# Side-chain swaps in a minibinder against a Tex-like N-terminal domain

The binder covered a short loop and its flanking helices on a Tex-like protein N-terminal domain-containing protein from the Terrabacteria group. The loop presented an aspartate, an asparagine and a threonine, and the helix after it displayed aromatic rings and arginines. All structures and binding effects described here came from computation, not from measurement.

Target sequence: MEDKIAQAIAAETGINLKQIINTISLLDADNTIPFIARYRKEVTGGLDEVQIRQIQELLTTYRNLEKRKEDVIRIIEEQGKLTPELKEQILSAATITKVEDLYLPYRPKRKTRASVAREKGLEPLAEFIHQGVGDLESELEKYLNEHVPSAKEALQGALDILA

Starting binder, 83 residues: SPEESAEIDRIFEEDIAAITAKLALRIRQLAENIRRLARLIRHGGPQAFIDETADRIAQLIRMIGGFIGNIAEVIENYKRLKQ

Co-folded model of the target and the binder:
């Protein structure tokens, strides 16, 4: 992966691949750009501050892009929705914007009160209430558990579903 | 010339200030990670976190050594230019 980043920087800048790799190593050691330009000319093959800054900016951009691709692929895979075609689209994306566009349908939805109530098993209670037949007080007791600790909460959850 | 000498002084001060700021930061991070490692070992923390913290400590030690070497190099260059 890092080899591909260095190759992309070389292609975009026209700077020799070895010079890129050596410069990245110096940047990763947290050396400042002026220091590299003044004290590491032999290592970089004579790059100036402008070239070193260009490498740094592209390195940051490409690393951020690859990290985001990795994260997005992992999240979609955890949902069980990652296809070989989608994975290839994400991996071949050239910009963070494209990655976010591909990810948009798979972003975790904000939970609604209705969806929370459905997770707690309150849909049948909502149906009971909607039909309007029977003893509601008795029916509410059937849905109590550690996640729905009172009749008030069962009722509220069922009403959230009906809203 | 006086102008060249002043420029040499300015560059020296800028280089030293930048490196020493980074050095100070990494020393603080080293101390924090050593304390974190001690807590993890004392309290039986997950082995993966122990290993990760030890790796980070080793990395910080290498970076600190590099900054010390860079300072020495900047000082030697300054001495050479002022002779």
């Amino acid at each position: 992966m890092e080899d591909k980043i260095a190759q992309a920087i070389a292609a975009e800048t026209g700077i020799n691949l070895k010079q890129i790799i050596n410069t990245i190593s110096l940047l990763d050691a947290d050396n400042t750009i002026p220091f590299i330009a003044r004290y590491r000319k032999e290592v970089t093959g004579g790059l100036d501050e402008v070239q070193i800054r260009q490498i740094q900016e592209l390195l940051t951009t490409y690393r951020n892009l690859e990290k985001r691709k990795e994260d997005v692929i992992r999240i979609i895979e955890e949902q069980g929705k990652l296809t070989p075609e989608l994975k290839e689209q994400i991996l071949s994306a050239a910009t963070i914007t494209k990655v976010e566009d591909l990810y948009l349908p798979y972003r975790p939805k904000r939970k609604t009160r209705a969806s929370v109530a459905r997770e707690k098993g309150l849909e049948p209670l909502a149906e009971f209430i909607h039909q309007g037949v029977g003893d509601l007080e008795s029916e509410l007791e059937k849905y109590l558990n550690e996640h729905v600790p009172s009749a008030k909460e069962a009722l509220q959850g069922a009403l959230d579903i009906l809203a | 010339s006086p102008e060249e000498s002043a420029e040499i002084d300015r560059i020296f001060e800028e280089d030293i200030a930048a490196i020493t700021a980074k050095l100070a930061l990494r020393i603080r991070q080293l101390a924090e990670n050593i304390r974190r490692l001690a807590r993890l070992i004392r309290h039986g923390g997950p082995q993966a976190f122990i290993d990760e913290t030890a790796d980070r400590i080793a990395q910080l030690i290498r970076m600190i050594g590099g900054f010390i070497g860079n300072i020495a190099e900047v000082i030697e260059n300054y001495k050479r230019l002022k002779q």

On the binder's first helix, Ile11 and Asp15 met target Arg38, Ile19 met Phe35, and Lys22 and Arg26 paired with Asp30. On its second helix, Met63 and Phe67 lay against target Asp30, while Asn70, Glu73, Val74 and Asn77 covered target Asn31, Phe35, Tyr39 and Arg40. Every swap was made in the binder, and each mutant was compared with its parent, the best design up to that point.

## R26I

Isoleucine replaced binder Arg26, which had formed a salt bridge with target Asp30. In the R26I mutant, interaction with the target was predicted to be disfavoured. Ile26 made no lasting contact and the binder shifted, probably because a short hydrocarbon side chain could not replace the charge pair.

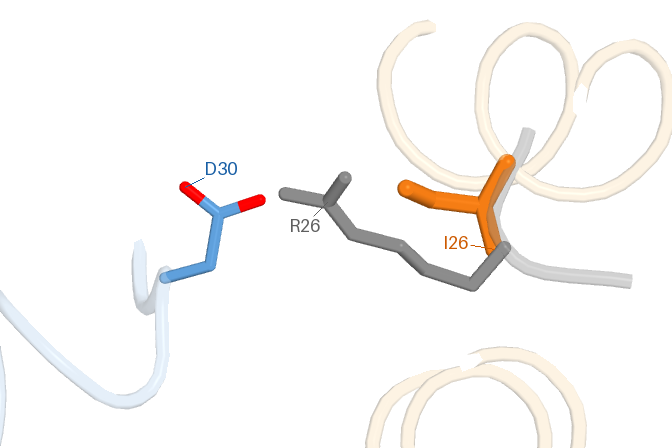
R26I beside target Asp30, with the old side chain in gray, the new one in orange and the target in blue. Dashes in these pictures mark polar contacts in a single prediction; the description keeps to bonds found in a majority of the models.

## K22E+V74E

Glutamates replaced binder Lys22, which had touched target Thr32 and paired with Asp30, and binder Val74, which had rested against target Phe35 and Tyr39. With K22E+V74E, the binder was expected to bind far less avidly. No reliable bound arrangement emerged. Repulsion from Asp30 and burial of a charge against the rings were both plausible causes, but could not be separated.

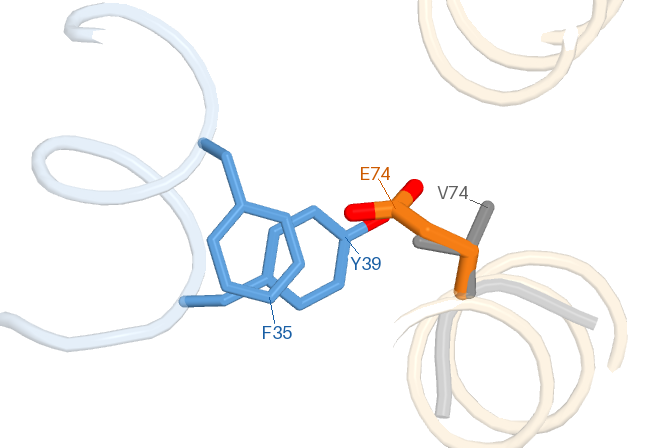
V74E overlaid on the parent's pose, with target Phe35 and Tyr39.

## R26M

Binder Arg26, the salt-bridge partner of target Asp30, became methionine. R26M was a predicted loss for binding. Met26 still touched Asp30, while binder Met63 moved its contact from Asp30 to target Ala29. A flexible, neutral chain could thus reach the aspartate, but contact without a complementary charge appeared insufficient.

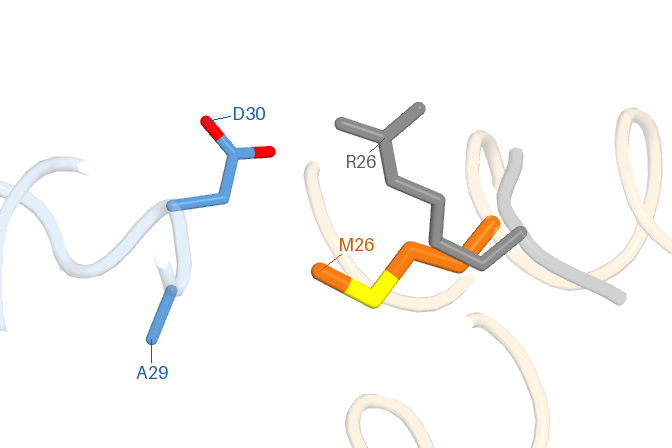
R26M with target Ala29 and Asp30.

## V74F

Phenylalanine replaced binder Val74, which had sat against target Phe35 and Tyr39. Under this swap, the modelled interaction was strongly disfavoured. The binder could no longer be placed with confidence. Since the side chain remained hydrophobic, the likely difficulty was a ring too bulky for the space that valine had filled.

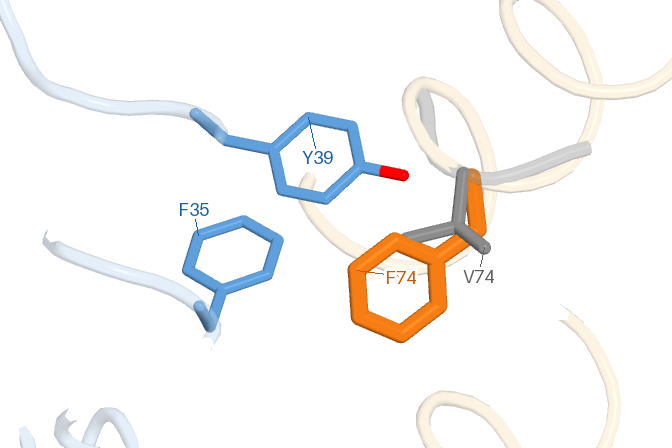
V74F superimposed on the parent's pose, beside target Phe35 and Tyr39.

## K22R

Arginine replaced binder Lys22, which had lain against target Asp30 and Thr32 and formed a salt bridge with the aspartate. With K22R, the binder was expected to bind much as before, and the parent was retained. Arg22 preserved those contacts, suggesting that either cation suited the site. Elsewhere, binder Arg36 and Arg39 paired with target Glu141, and binder His43 hydrogen-bonded to target Ser138, without evident benefit.

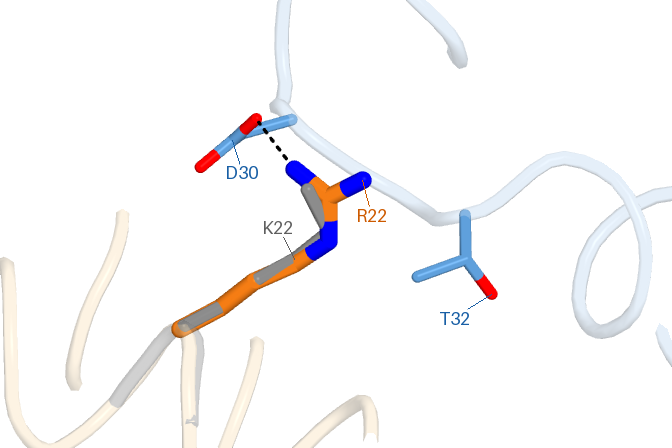
K22R with target Asp30 and Thr32, the parent overlaid on the new pose.

## R26A

Binder Arg26, which had paired with target Asp30, was shortened to alanine. R26A was computed to be a loss for binding. Ala26 had no persistent contact with the target. Branched, flexible and small neutral residues had now all fallen short here, pointing to the missing salt bridge as their shared defect.

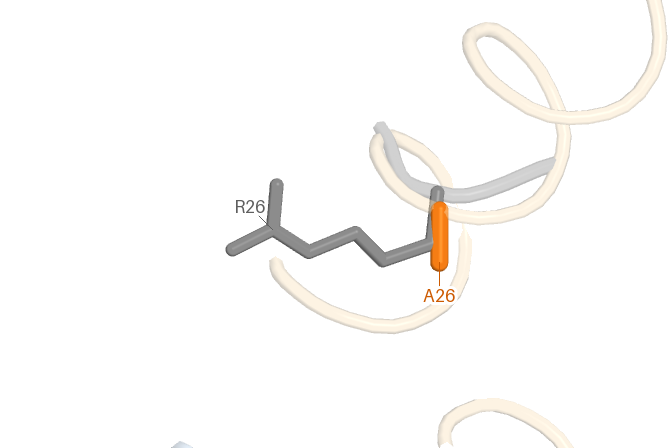
R26A with the parent overlaid on the new pose and no target residue near enough to draw.

## D15N+I19T

Asparagine replaced binder Asp15, the salt-bridge partner of target Arg38, and threonine replaced binder Ile19, which had touched target Phe35. In this mutant, interaction was predicted to be heavily disfavoured. No dependable binding geometry was found. Neutralising the aspartate may have loosened the hold on Arg38, and the smaller, polar threonine may have covered Phe35 poorly, but neither swap was tested alone.

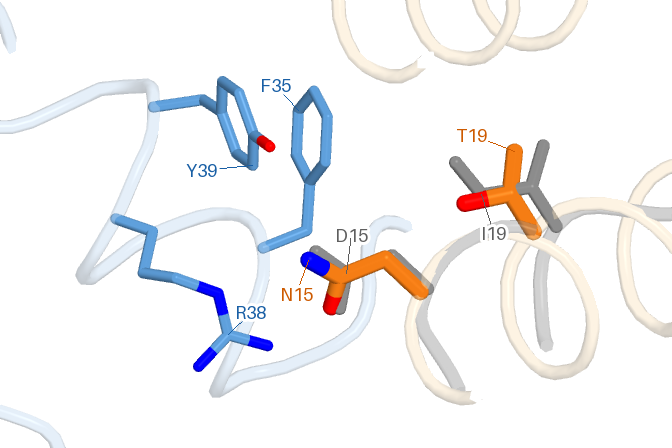
D15N+I19T placed on the parent's pose, with target Phe35, Arg38 and Tyr39.

## K22L

Leucine replaced binder Lys22, which had contacted target Thr32 and formed an ion pair with Asp30. With K22L, the binder was predicted to bind less avidly. Leu22 only grazed those residues, and the binder changed position. Alongside the tolerated arginine, this suggested that the site favoured a long side chain ending in a positive charge.

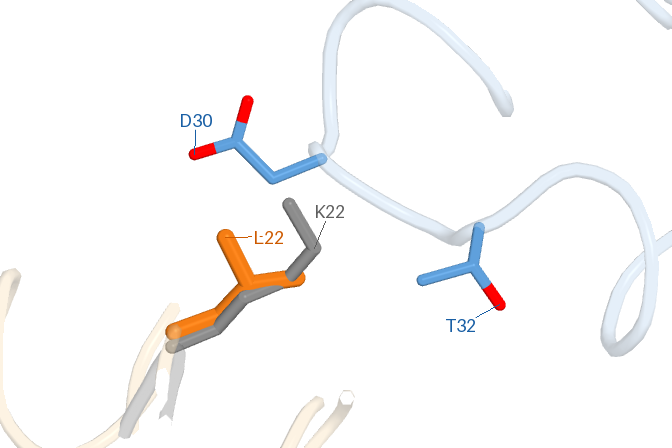
K22L next to target Asp30 and Thr32.

## E73L

Binder Glu73, which had leaned on target Tyr39 and paired with Arg40, became leucine. E73L was roughly binding-neutral in the model, so the parent stayed. Leu73 made only glancing contact with target Phe35 and Arg40. Binder Asn70 lost its hydrogen bond to Arg40, while binder Asp15 gained contact with Tyr39. The links to Arg40 may have contributed little, or the new contact may have offset their loss.

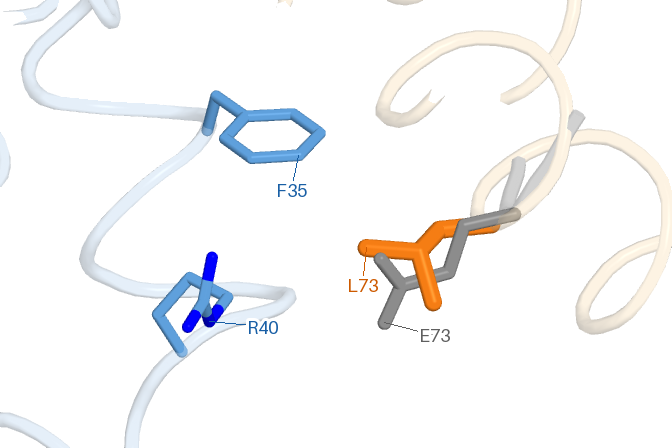
E73L with target Phe35 and Arg40, the parent superimposed on the new pose.

## E52R

Arginine replaced Glu52, a residue of the binder's second helix with no stable target contact. Under this charge reversal, the computed interaction was essentially unaffected, and the swap was not kept. The binder shifted, but Arg52 likewise found no lasting partner, consistent with a position outside the interface.

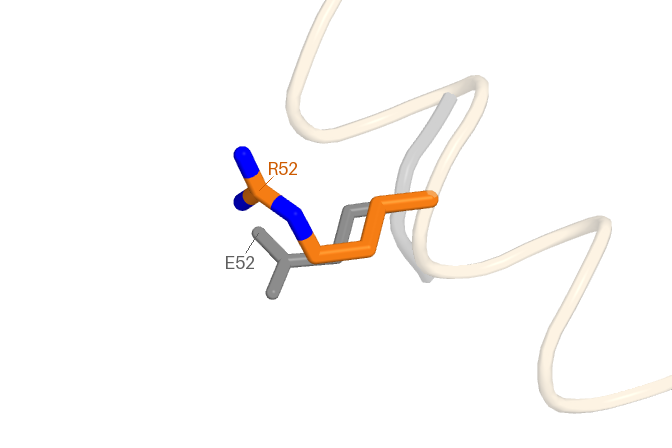
E52R, with no target residue close enough to be shown.

## A18Q+N70F

Glutamine replaced binder Ala18, which had brushed target Thr32. Phenylalanine replaced binder Asn70, which had hydrogen-bonded to target Asn31 and Arg40 and touched Phe35. With A18Q+N70F, the binder was expected to hold the target much less avidly. Its placement became uncertain. Both swaps added bulk, and phenylalanine could not reproduce the amide's hydrogen bonds, so crowding or lost polar pairing may have been responsible.

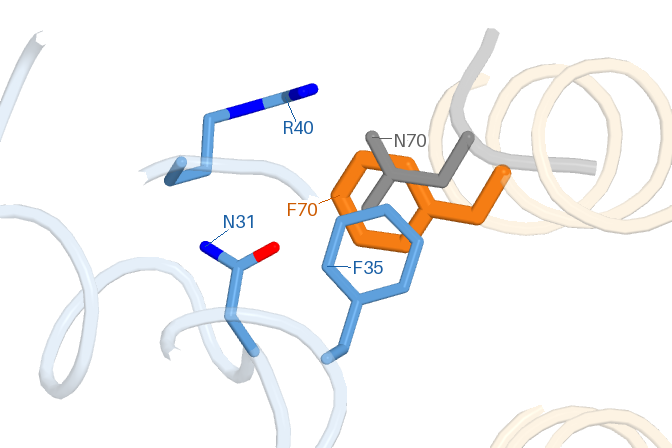
N70F among target Asn31, Phe35 and Arg40.

## F67L

Leucine replaced binder Phe67, whose side chain had lain against target Asp30. F67L was a large predicted gain for binding, and this mutant became the parent. Leu67 only skimmed Asp30, and the binder settled into a different position. Binder Glu73 gained contact with target Phe35 as binder Ile19 lost it, and binder Asn70 gave up its hydrogen bond to target Arg40.

These contacts did not by themselves explain the gain. One possibility was that removing a rigid ring beside the aspartate let the helices seat more comfortably.

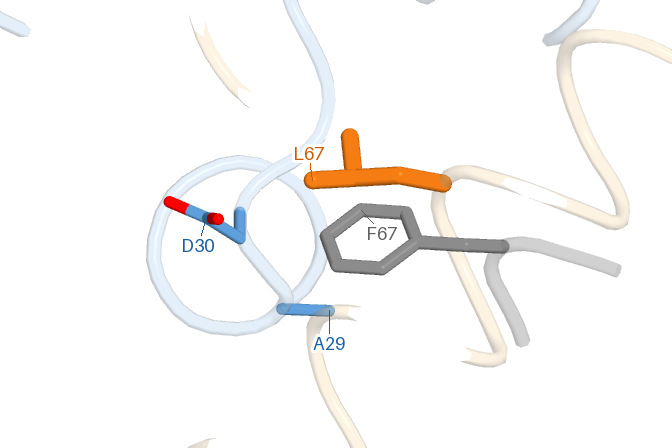
F67L beside target Ala29 and Asp30.

## R26H+M63R

In the F67L parent, histidine replaced Arg26, which had paired with target Asp30, and arginine replaced Met63, which had touched the same residue. In this mutant, interaction was modelled as disfavoured. His26 hydrogen-bonded to Asp30, while Arg63 lay against it, formed a salt bridge with it and hydrogen-bonded to the backbone of target Asp28. Moving the charge to the second helix apparently did not reproduce the original pairing, although the share of each swap was unresolved.

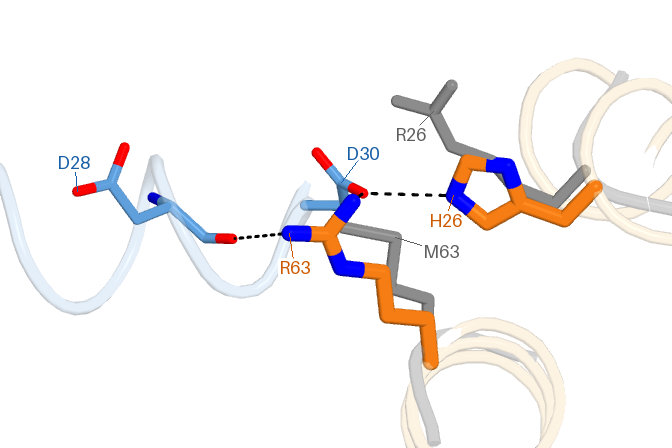
R26H+M63R with target Asp28 and Asp30.

## L23K

Lysine replaced Leu23, on the binder's first helix, which had made no sustained target contact. With L23K, the binder was predicted to bind far less avidly. Lys23 hydrogen-bonded to the backbone of target Asp30, the binder moved, and its Asp15 gained a hydrogen bond to target Tyr39. The added bonds did not account for the outcome. Leucine may have supported packing between the binder's helices, where a charge would be costly to bury.

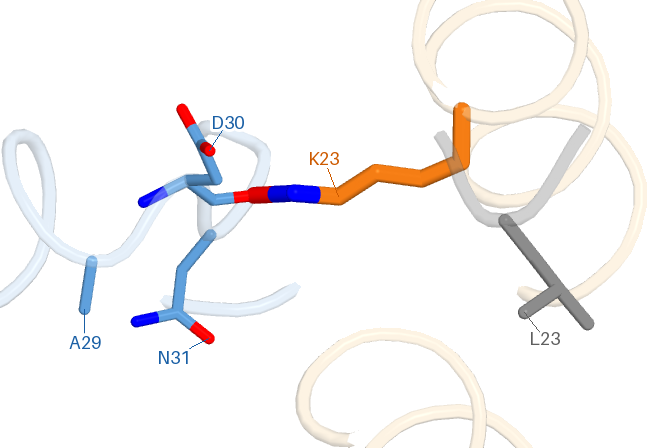
L23K with target Ala29, Asp30 and Asn31, the parent overlaid on the new pose.

## K22R+L67P

Arginine replaced binder Lys22, which in this parent had touched target Thr32 and engaged both the side chain and backbone of Asp30. Proline replaced binder Leu67, which had lightly contacted Asp30. K22R+L67P was a large computed loss for binding.

Arg22 kept the salt bridge and packing but lacked the backbone hydrogen bond, and Pro67 remained in marginal contact. Because K22R had been neutral in the earlier parent, suspicion fell mainly on proline, which interrupts the backbone hydrogen bonding of a helix.

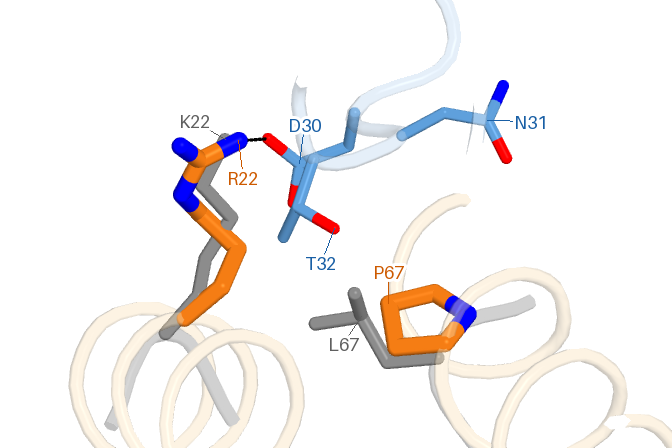
K22R+L67P with target Asp30, Asn31 and Thr32, the parent superimposed on the new pose.

## I11V+M63L

Valine replaced binder Ile11, which had rested against target Arg38, and leucine replaced binder Met63, which had contacted target Asp30. In this mutant, interaction was predicted to be favoured, and both swaps were kept. Val11 still met Arg38, Leu63 reached target Ala29 as well as Asp30, and binder Leu67 now sat more firmly against Asp30. A closer fit around the loop was a plausible reason, though neither swap could be credited alone.

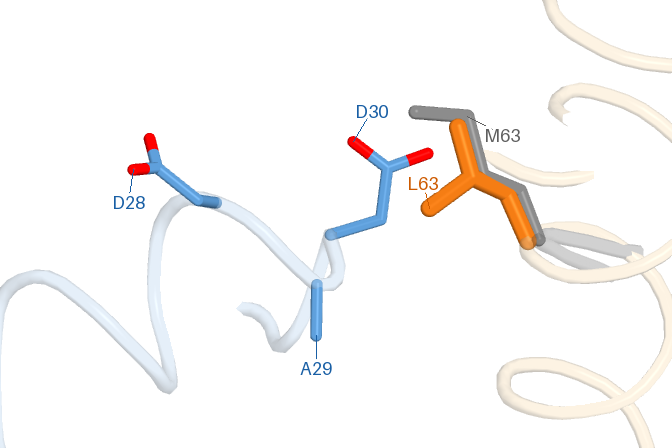
M63L with target Asp28, Ala29 and Asp30, the parent overlaid on the new pose.

## I11V+M63L+F67L

The best design overall carried I11V+M63L+F67L. It was predicted to bind far better than the starting binder, with a confidently modelled interface.

Final binder: SPEESAEIDRVFEEDIAAITAKLALRIRQLAENIRRLARLIRHGGPQAFIDETADRIAQLIRLIGGLIGNIAEVIENYKRLKQ

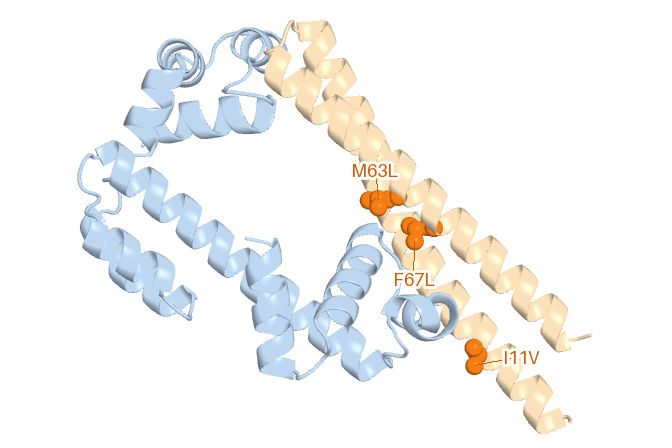
The whole final complex, with the target in pale blue, the binder in pale orange and the side chains of I11V+M63L+F67L as orange spheres.

## What the predictions favoured

Around target Asp30, the predictions favoured long cations at binder positions 22 and 26, with lysine or arginine at 22 and arginine at 26. Moderately sized aliphatic residues suited the neighbouring helix, most clearly leucine at 67. Leucine at 63 was supported only in combination with Val11.

Along the target helix, the favoured design placed compact Val74 against target Phe35 and Tyr39, flanked by binder Asn70 and Asn77, which hydrogen-bonded to target Asn31 and Tyr39 respectively. Binder Val11 and the acidic Glu14 and Asp15 engaged target Arg38. Binder positions 52 and 73 tolerated the swaps tried.

The predictions argued against neutral residues at binder positions 22 and 26, a bulky ring at 67 or 74, and lysine at 23. With less certainty, since these swaps came in pairs, they also argued against acids at 22 and 74, proline at 67, added bulk at 18 and 70, and replacing Asp15 and Ile19 with neutral polar residues.